Nanobody design against a gammaproteobacterial acyltransferase

Target, an acyltransferase from Gammaproteobacteria: MSIQNLAPLLVVGESTGSINLDGAEDFHAALSSMVGQAQSTVMLFTQELDPELYDQAEFIKAVSDTARSNKRCEIHILICNSSKVARSGHRLIELQKRLSSAIKIHNIPDTEPANNGEFVIVDGIAITHRFSMGFMQGSCEFKSPSEAQKKARYFDRVWRASSPCQEFRRLGI

Starting nanobody, numbered sequentially along the chain: QVQLQESGGGLVQAGGSLRLSCAASGSDGIIEVMGWYRQAPGKQREFVAISYEGRTNLAGSVKGRFTISRDNAKNTVYLQMNSLEPEDTAVYYCNVVENFIEYWGQGTQVTVSA

The predicted pose of the binder on its target:
């Protein structure tokens, strides 16, 4: 049974088992369901904020609803290369500007070793992971506290060394 | 730092079988993801099979014909390809992910004749 059929039934912190994600639609279903259930944290580690993953109506709605309806949920985004989306635009960046108290976007520091990580962690217990840059294969687990906490500790370390993303300043300055 | 060596490619008639191997050396830790991608002439590289945390995923076009397995003691991933079709003709690339760093092999040619 595909994640697209399962996503309405999966519950963060309760539903066990790894689900293979194959193609963009599987990622959209997993990401929107998982983020829409966030109660405390969303950690998004991304290379370029790939529009095929994150500039999608259902994902943007899930982030917006979570940020608006749950004031205690912190949505932190670490991005390796912000220049593409800063120039082309991205609805998540537009949303962050309106909800800046809940949504923070930081650049990964230059001192951090290069990597191809692409993952989302919800409440330190659920994780969606894309395996390889440029390909839409990965996995999600709605309850994987050991793996999610491991990647969350990595995210926190990088976050503490990161700085707010300046690529979104006014053009023409 | 991780180096990948693919082997096992070659020419085979339709309906035949081949087994690809990819050995990873120079790893400092646990390799999380090992997998196979392929690129036919004039096409984009596409997903074939992945092994992640004891789980496997295969592209729909190869399900039932291909099997992926790995030997963690040797850091080696295998692709067993059965019932090969001319459409499987491609360069097959090994892909490995360790601590979010991707490594790619140089590729091994598989040619399936009618």
């Amino acid at each position: 049974m595909s994640i697209q059929n399962l996503a309405p039934l999966l519950v963060v912190g309760e539903s066990t088992g790894s689900i293979n994600l194959d193609g963009a639609e599987d990622f959209h279903a997993a990401l929107s369901s998982m983020v829409g259930q966030a109660q405390s944290t969303v950690m998004l580690f991304t290379q370029e904020l790939d529009p095929e993953l994150y500039d999608q109506a259902e994902f943007i709605k899930a982030v917006s609803d979570t940020a608006r309806s749950n004031k205690r949920c912190e949505i932190h985004i670490l991005i390796c290369n912000s220049s593409k989306v800063a120039r082309s635009g991205h609805r998540l960046i537009e949303l962050q500007k309106r909800l800046s108290s809940a949504i923070k976007i930081h650049n990964i520091p230059d001192t951090e070793p290069a990597n191809n990580g692409e993952f989302v962690i919800v409440d330190g217990i659920a994780i969606t992971h894309r395996f390889s840059m440029g390909f839409m294969q990965g996995s999600c687990e709605f309850k994987s506290p050991s793996e999610a906490q491991k990647k969350a500790r990595y995210f926190d370390r990088v976050w503490r060394a990161s700085s707010p993303c300046q690529e979104f300043r006014r053009l023409g300055i | 730092q991780v180096q990948l060596q693919e082997s096992g490619g070659g020419l085979v008639q339709a309906g035949g079988s081949l087994r690809l191997s990819c050995a990873a050396s120079g790893s400092d830790g646990i390799i999380e993801v090992m997998g196979w991608y392929r690129q036919a002439p004039g096409k984009q590289r596409e997903f074939v099979a992945i092994s992640y945390e004891g789980r496997t995923n295969l592209a729909g076009s190869v399900k039932g014909r291909f099997t992926i397995s790995r030997d963690n003691a040797k850091n080696t991933v295998y692709l067993q390809m059965n019932s090969l079709e001319p459409e499987d003709t491609a360069v097959y690339y090994c892909n490995v992910v360790e601590n979010f760093i991707e490594y790619w092999g140089q590729g091994t040619q598989v040619t399936v004749s009618a």

All structures and binding effects described here were predicted by computation, not measured.

1. F100R, in the nanobody's CDR3, was predicted to diminish binding sharply. F100 had rested against target N115, G117, F119, K151 and Y154, with a backbone hydrogen bond to target N116. With arginine, no reliable complex emerged. A positive charge probably sat poorly among the target's aromatic rings and next to its K151.

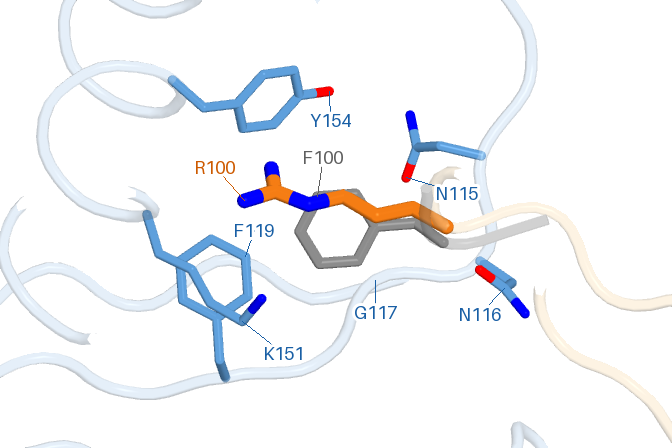
F100R beside target N115, N116, G117, F119, K151 and Y154, with the old side chain gray, the new one orange and target residues blue. The close-ups each come from a single predicted structure, whose polar contacts are dashed; the description keeps to bonds found in a majority of the models.

2. E53N, in CDR2, was predicted to boost binding. The glutamate had lain near the like charges of target E141 and E147, whereas the neutral asparagine hydrogen-bonded to E141, so an attraction likely replaced a repulsion. Nanobody E102 also switched from its side chain to its backbone in bonding to target N116. This candidate became the parent sequence.

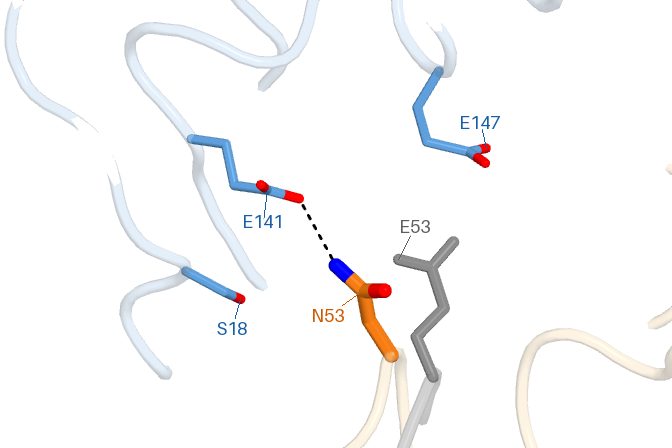
E53N with target S18, E141 and E147.

3. E32D, in CDR1, left predicted binding essentially unchanged. E32 had formed a salt bridge with target K151 while lying near the negative target E147. The shorter aspartate made no lasting contact, so the bridge was apparently dispensable, or its loss was offset by less repulsion. The parent sequence kept E32.

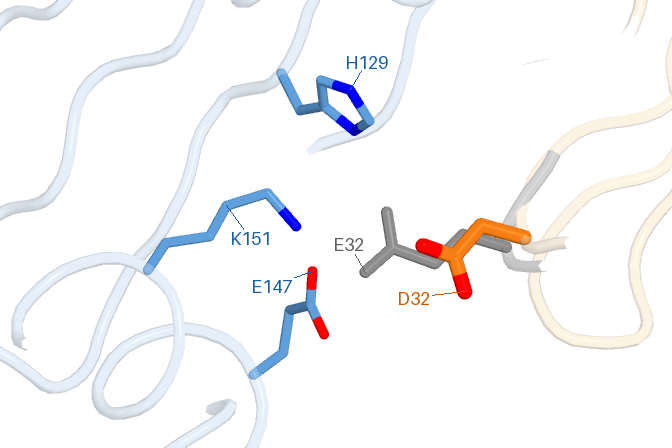
E32D with target H129, E147 and K151.

4. With E32I, the nanobody was predicted to bind far worse, and its placement became uncertain. Losing the salt bridge to target K151 could hardly explain this alone, since aspartate had lost it too. The site may have needed an acidic or polar residue, or a branched, hydrophobic side chain may have disturbed CDR1.

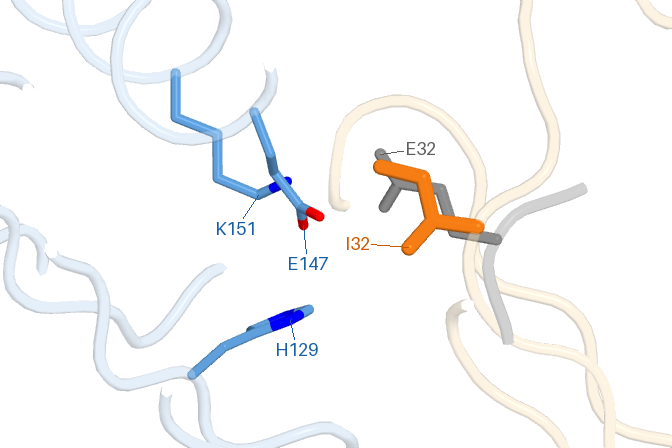
E32I with target H129, E147 and K151.

5. N53S+F100Y was predicted to diminish binding greatly and gave no dependable structure. Serine might have been too short to keep N53's hydrogen bond to target E141, and tyrosine's hydroxyl might have crowded the site around target F119 and Y154. Neither change was tested alone, so their effects could not be separated.

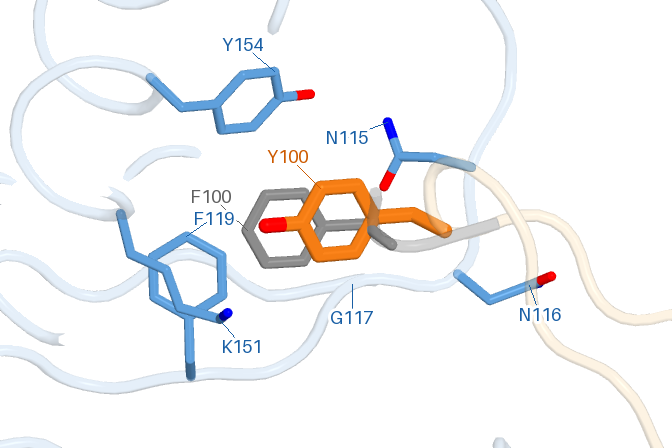
The F100Y change with target N115, N116, G117, F119, K151 and Y154.

6. The N53L candidate was predicted to bind worse than the parent sequence. Leucine lay against target E147 but could not supply asparagine's hydrogen bond to target E141. A new bond between nanobody N95 and target S132 did not make up the difference. This acidic patch seemed to prefer a neutral hydrogen-bond donor to a hydrocarbon.

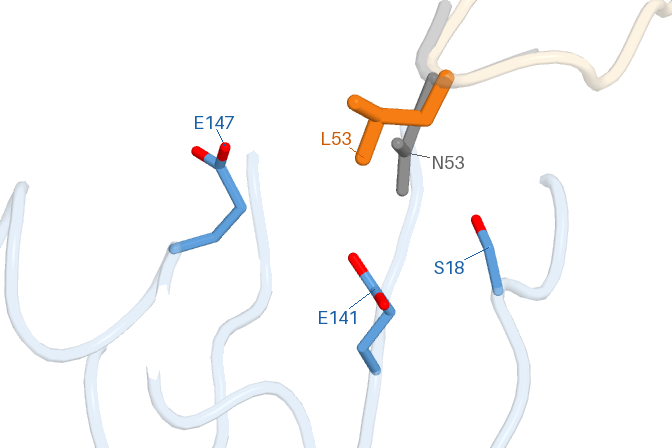
N53L with target S18, E141 and E147.

7. A steep drop in binding was predicted for N57K, in CDR2. N57 had touched N20 and hydrogen-bonded to D22 on a target strand. Although lysine might have been expected to pair with that aspartate, the candidate had no well-defined binding position, and the contacts did not reveal why.

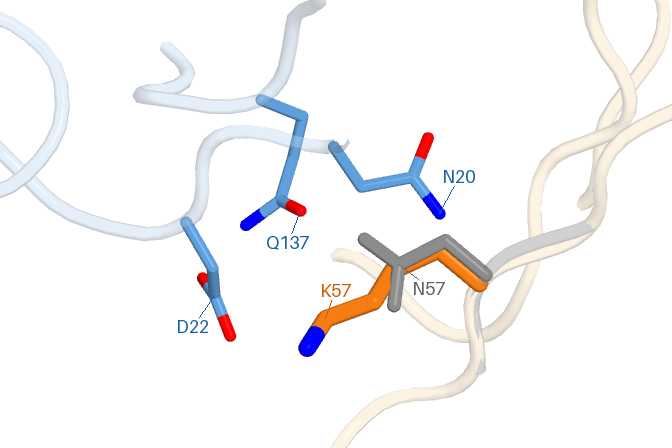
N57K with target N20, D22 and Q137.

8. N57T+I101T was predicted to diminish binding. T57 touched and hydrogen-bonded to target N20 but lost the bond to target D22. In CDR3, I101 had leaned on target N115, whereas T101 hydrogen-bonded to the backbone of target A114. The new polar contacts apparently did not repay the lost ones, though either change could have been responsible.

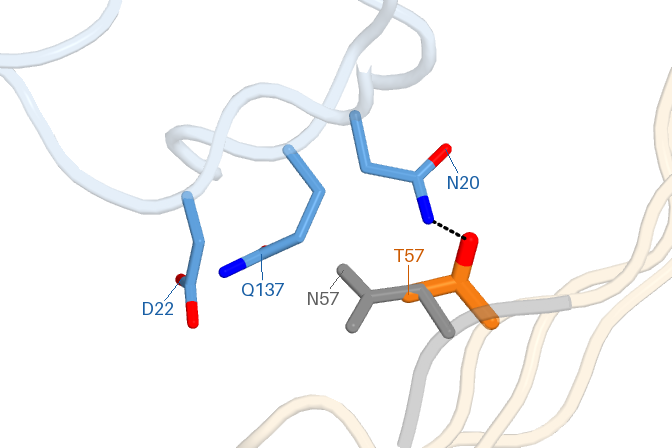
The N57T change with target N20, D22 and Q137.

9. With F100T, the nanobody was predicted to bind worse. Threonine kept the backbone hydrogen bond to target N116, added another to target G117 and still touched target K151 and Y154. However, it no longer packed against target N115, G117 or F119, which suggested that filling this site mattered more than extra backbone bonding.

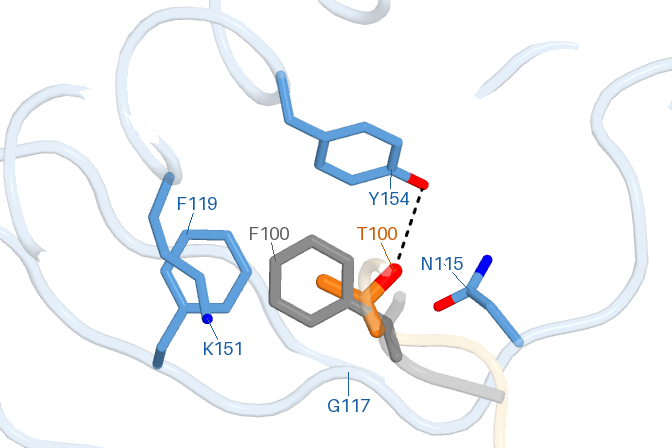
F100T with target N115, G117, F119, K151 and Y154.

10. I50W+N57V, both in CDR2, was predicted to bind much worse, and no trustworthy complex was obtained. I50 had sat against target F131, where tryptophan may have been too bulky. Valine could not have kept N57's hydrogen bond to target D22. The cost could not be assigned to either change.

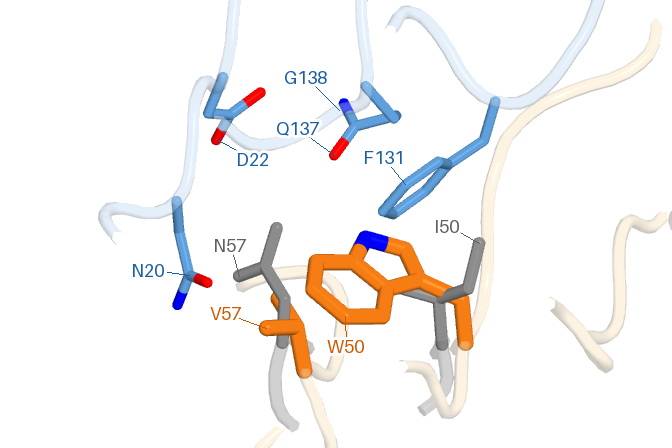
I50W+N57V with target N20, D22, F131, Q137 and G138.

11. N57F was predicted to boost binding greatly. The ring gave up asparagine's hydrogen bond to target D22 but spread across target N20, L21, D22 and Q137, while nanobody Y52 gained contact with target H129. Broad, flat coverage of these strands seemed to be worth more than the polar bond, even though the surface was largely polar. This candidate became the parent sequence.

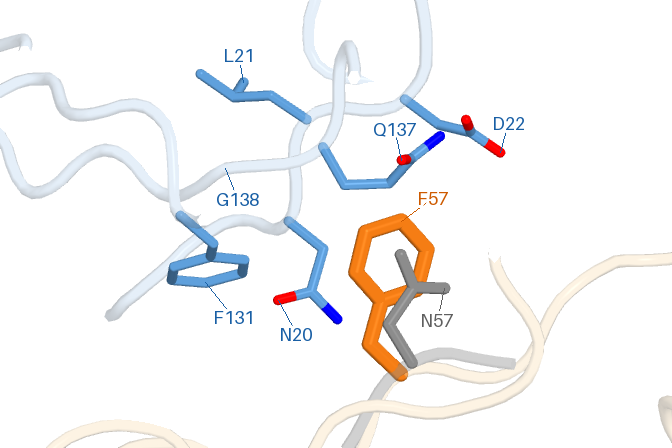
N57F with target N20, L21, D22, F131, Q137 and G138.

12. R55Q, in CDR2, was predicted to diminish binding severely. Arginine had lain against target S18, which glutamine only grazed. Nanobody T56 lost its backbone hydrogen bond to target N20, and nanobody F57 left target L21 and D22 while gaining contact with target F131. The long arginine may have held this part of CDR2 in position.

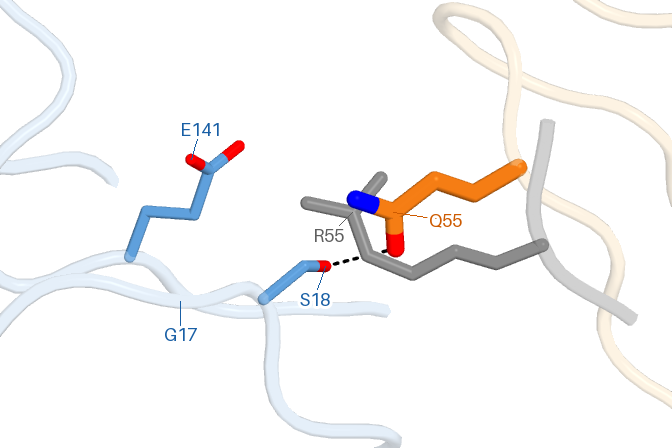
R55Q with target G17, S18 and E141.

13. The R55E candidate was predicted to bind far worse. Glutamate hardly reached target S18, the T56 backbone again lost its bond to target N20, and nanobody F57 parted from target L21. Repulsion from target E141, arginine's salt-bridge partner in the starting design, may have contributed. Since neutral glutamine had also fared badly, losing arginine was the likelier cause.

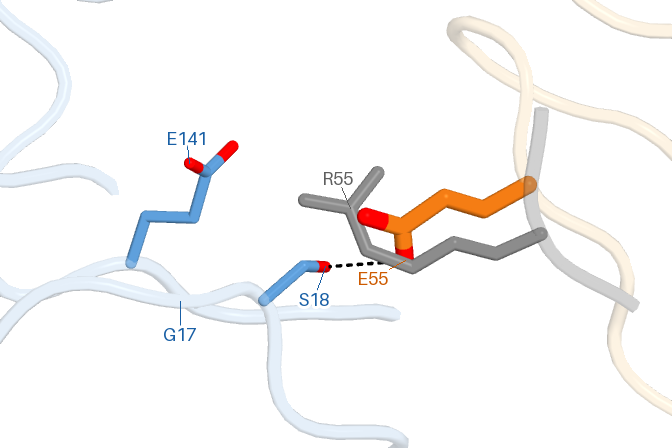
R55E with target G17, S18 and E141.

14. Y52E+F100L was predicted to bind better. In CDR2, Y52 had rested on target H129, F131 and S139; glutamate stayed against F131 and hydrogen-bonded to the other two. Nanobody R55 also gained hydrogen bonds to target S18 and N20. L100 kept all of phenylalanine's contacts, so an aromatic ring appeared unnecessary there. The new bonds were a plausible source of the gain, but neither change was isolated. Both entered the parent sequence.

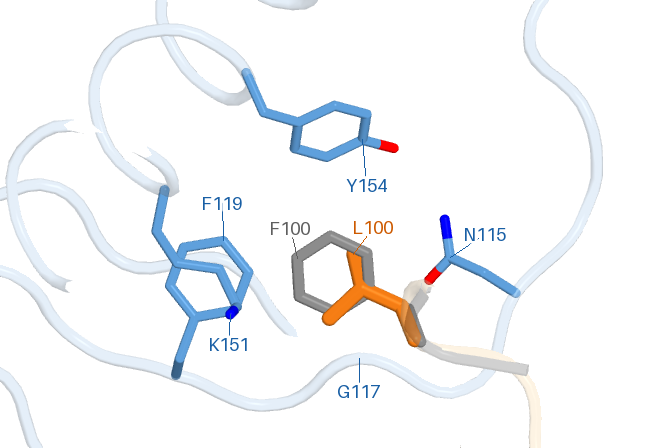
The F100L change with target N115, N116, G117, F119, K151 and Y154.

15. E102N, in CDR3, made no appreciable difference to predicted binding. Asparagine still touched target N116 and S132 and kept the hydrogen bonds to target N116 and the M133 backbone, but lost the bond to S132. Nanobody N95 bonded to that serine instead, and nanobody I50 gained contact with target Q137. The negative charge seemed inessential, and the parent sequence kept E102.

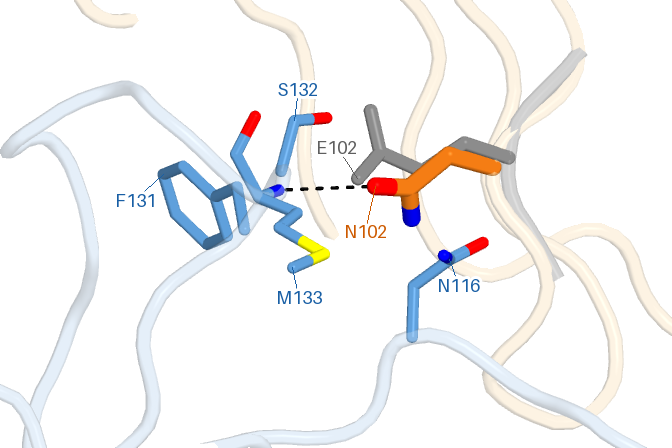
E102N with target N116, F131, S132 and M133.

The best design was candidate 14, which carried Y52E+E53N+N57F+F100L. It had a confidently modelled interface and was predicted to bind far better than the starting nanobody.

Final sequence: QVQLQESGGGLVQAGGSLRLSCAASGSDGIIEVMGWYRQAPGKQREFVAISENGRTFLAGSVKGRFTISRDNAKNTVYLQMNSLEPEDTAVYYCNVVENLIEYWGQGTQVTVSA

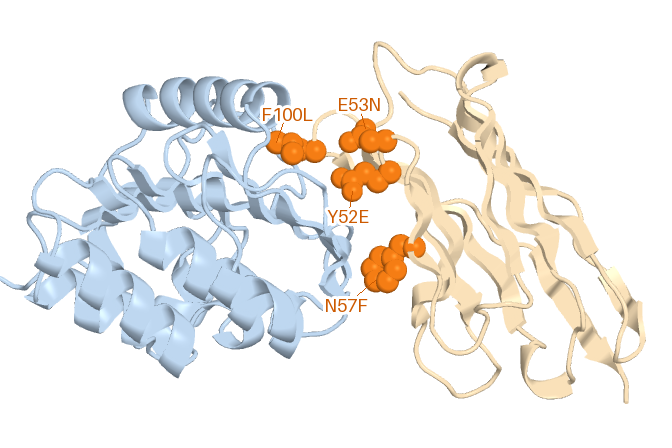
The final complex, with the target pale blue, the nanobody pale orange and the side chains that differ from the start as orange spheres.

Against this target, the predictions favored an interface carried by CDR2 and CDR3 around hydrophobic contacts that stayed in place. Nanobody V33 and I50 met target F131, framework residues Y37, R45 and W104 met target F135, and framework F47 met target Q137. None of these nanobody residues was varied alone.

In CDR2, the predictions favored an aromatic ring at 57 to cover the target's N20–D22 strand, and arginine at 55, which seemed to support both that ring and the T56 backbone bond. Position 53 did best with neutral, polar asparagine near the target's acidic residues, although its bond to target E141 was not among the final contacts. Glutamate at 52 bonded to target H129 and S139, but was tested only together with L100.

In CDR3, the predictions favored a sizeable hydrophobic residue at 100, leucine or phenylalanine, reaching target F119 and Y154, with isoleucine retained at 101. Position 102 accepted glutamate or asparagine, and CDR1 position 32 accepted either acidic residue.

The single changes to avoid, by these predictions, were arginine or threonine at 100, lysine at 57, glutamine or glutamate at 55, leucine or a return to glutamate at 53, and isoleucine at 32. The pairs N53S+F100Y, N57T+I101T and I50W+N57V were also disfavored, without showing which member was at fault.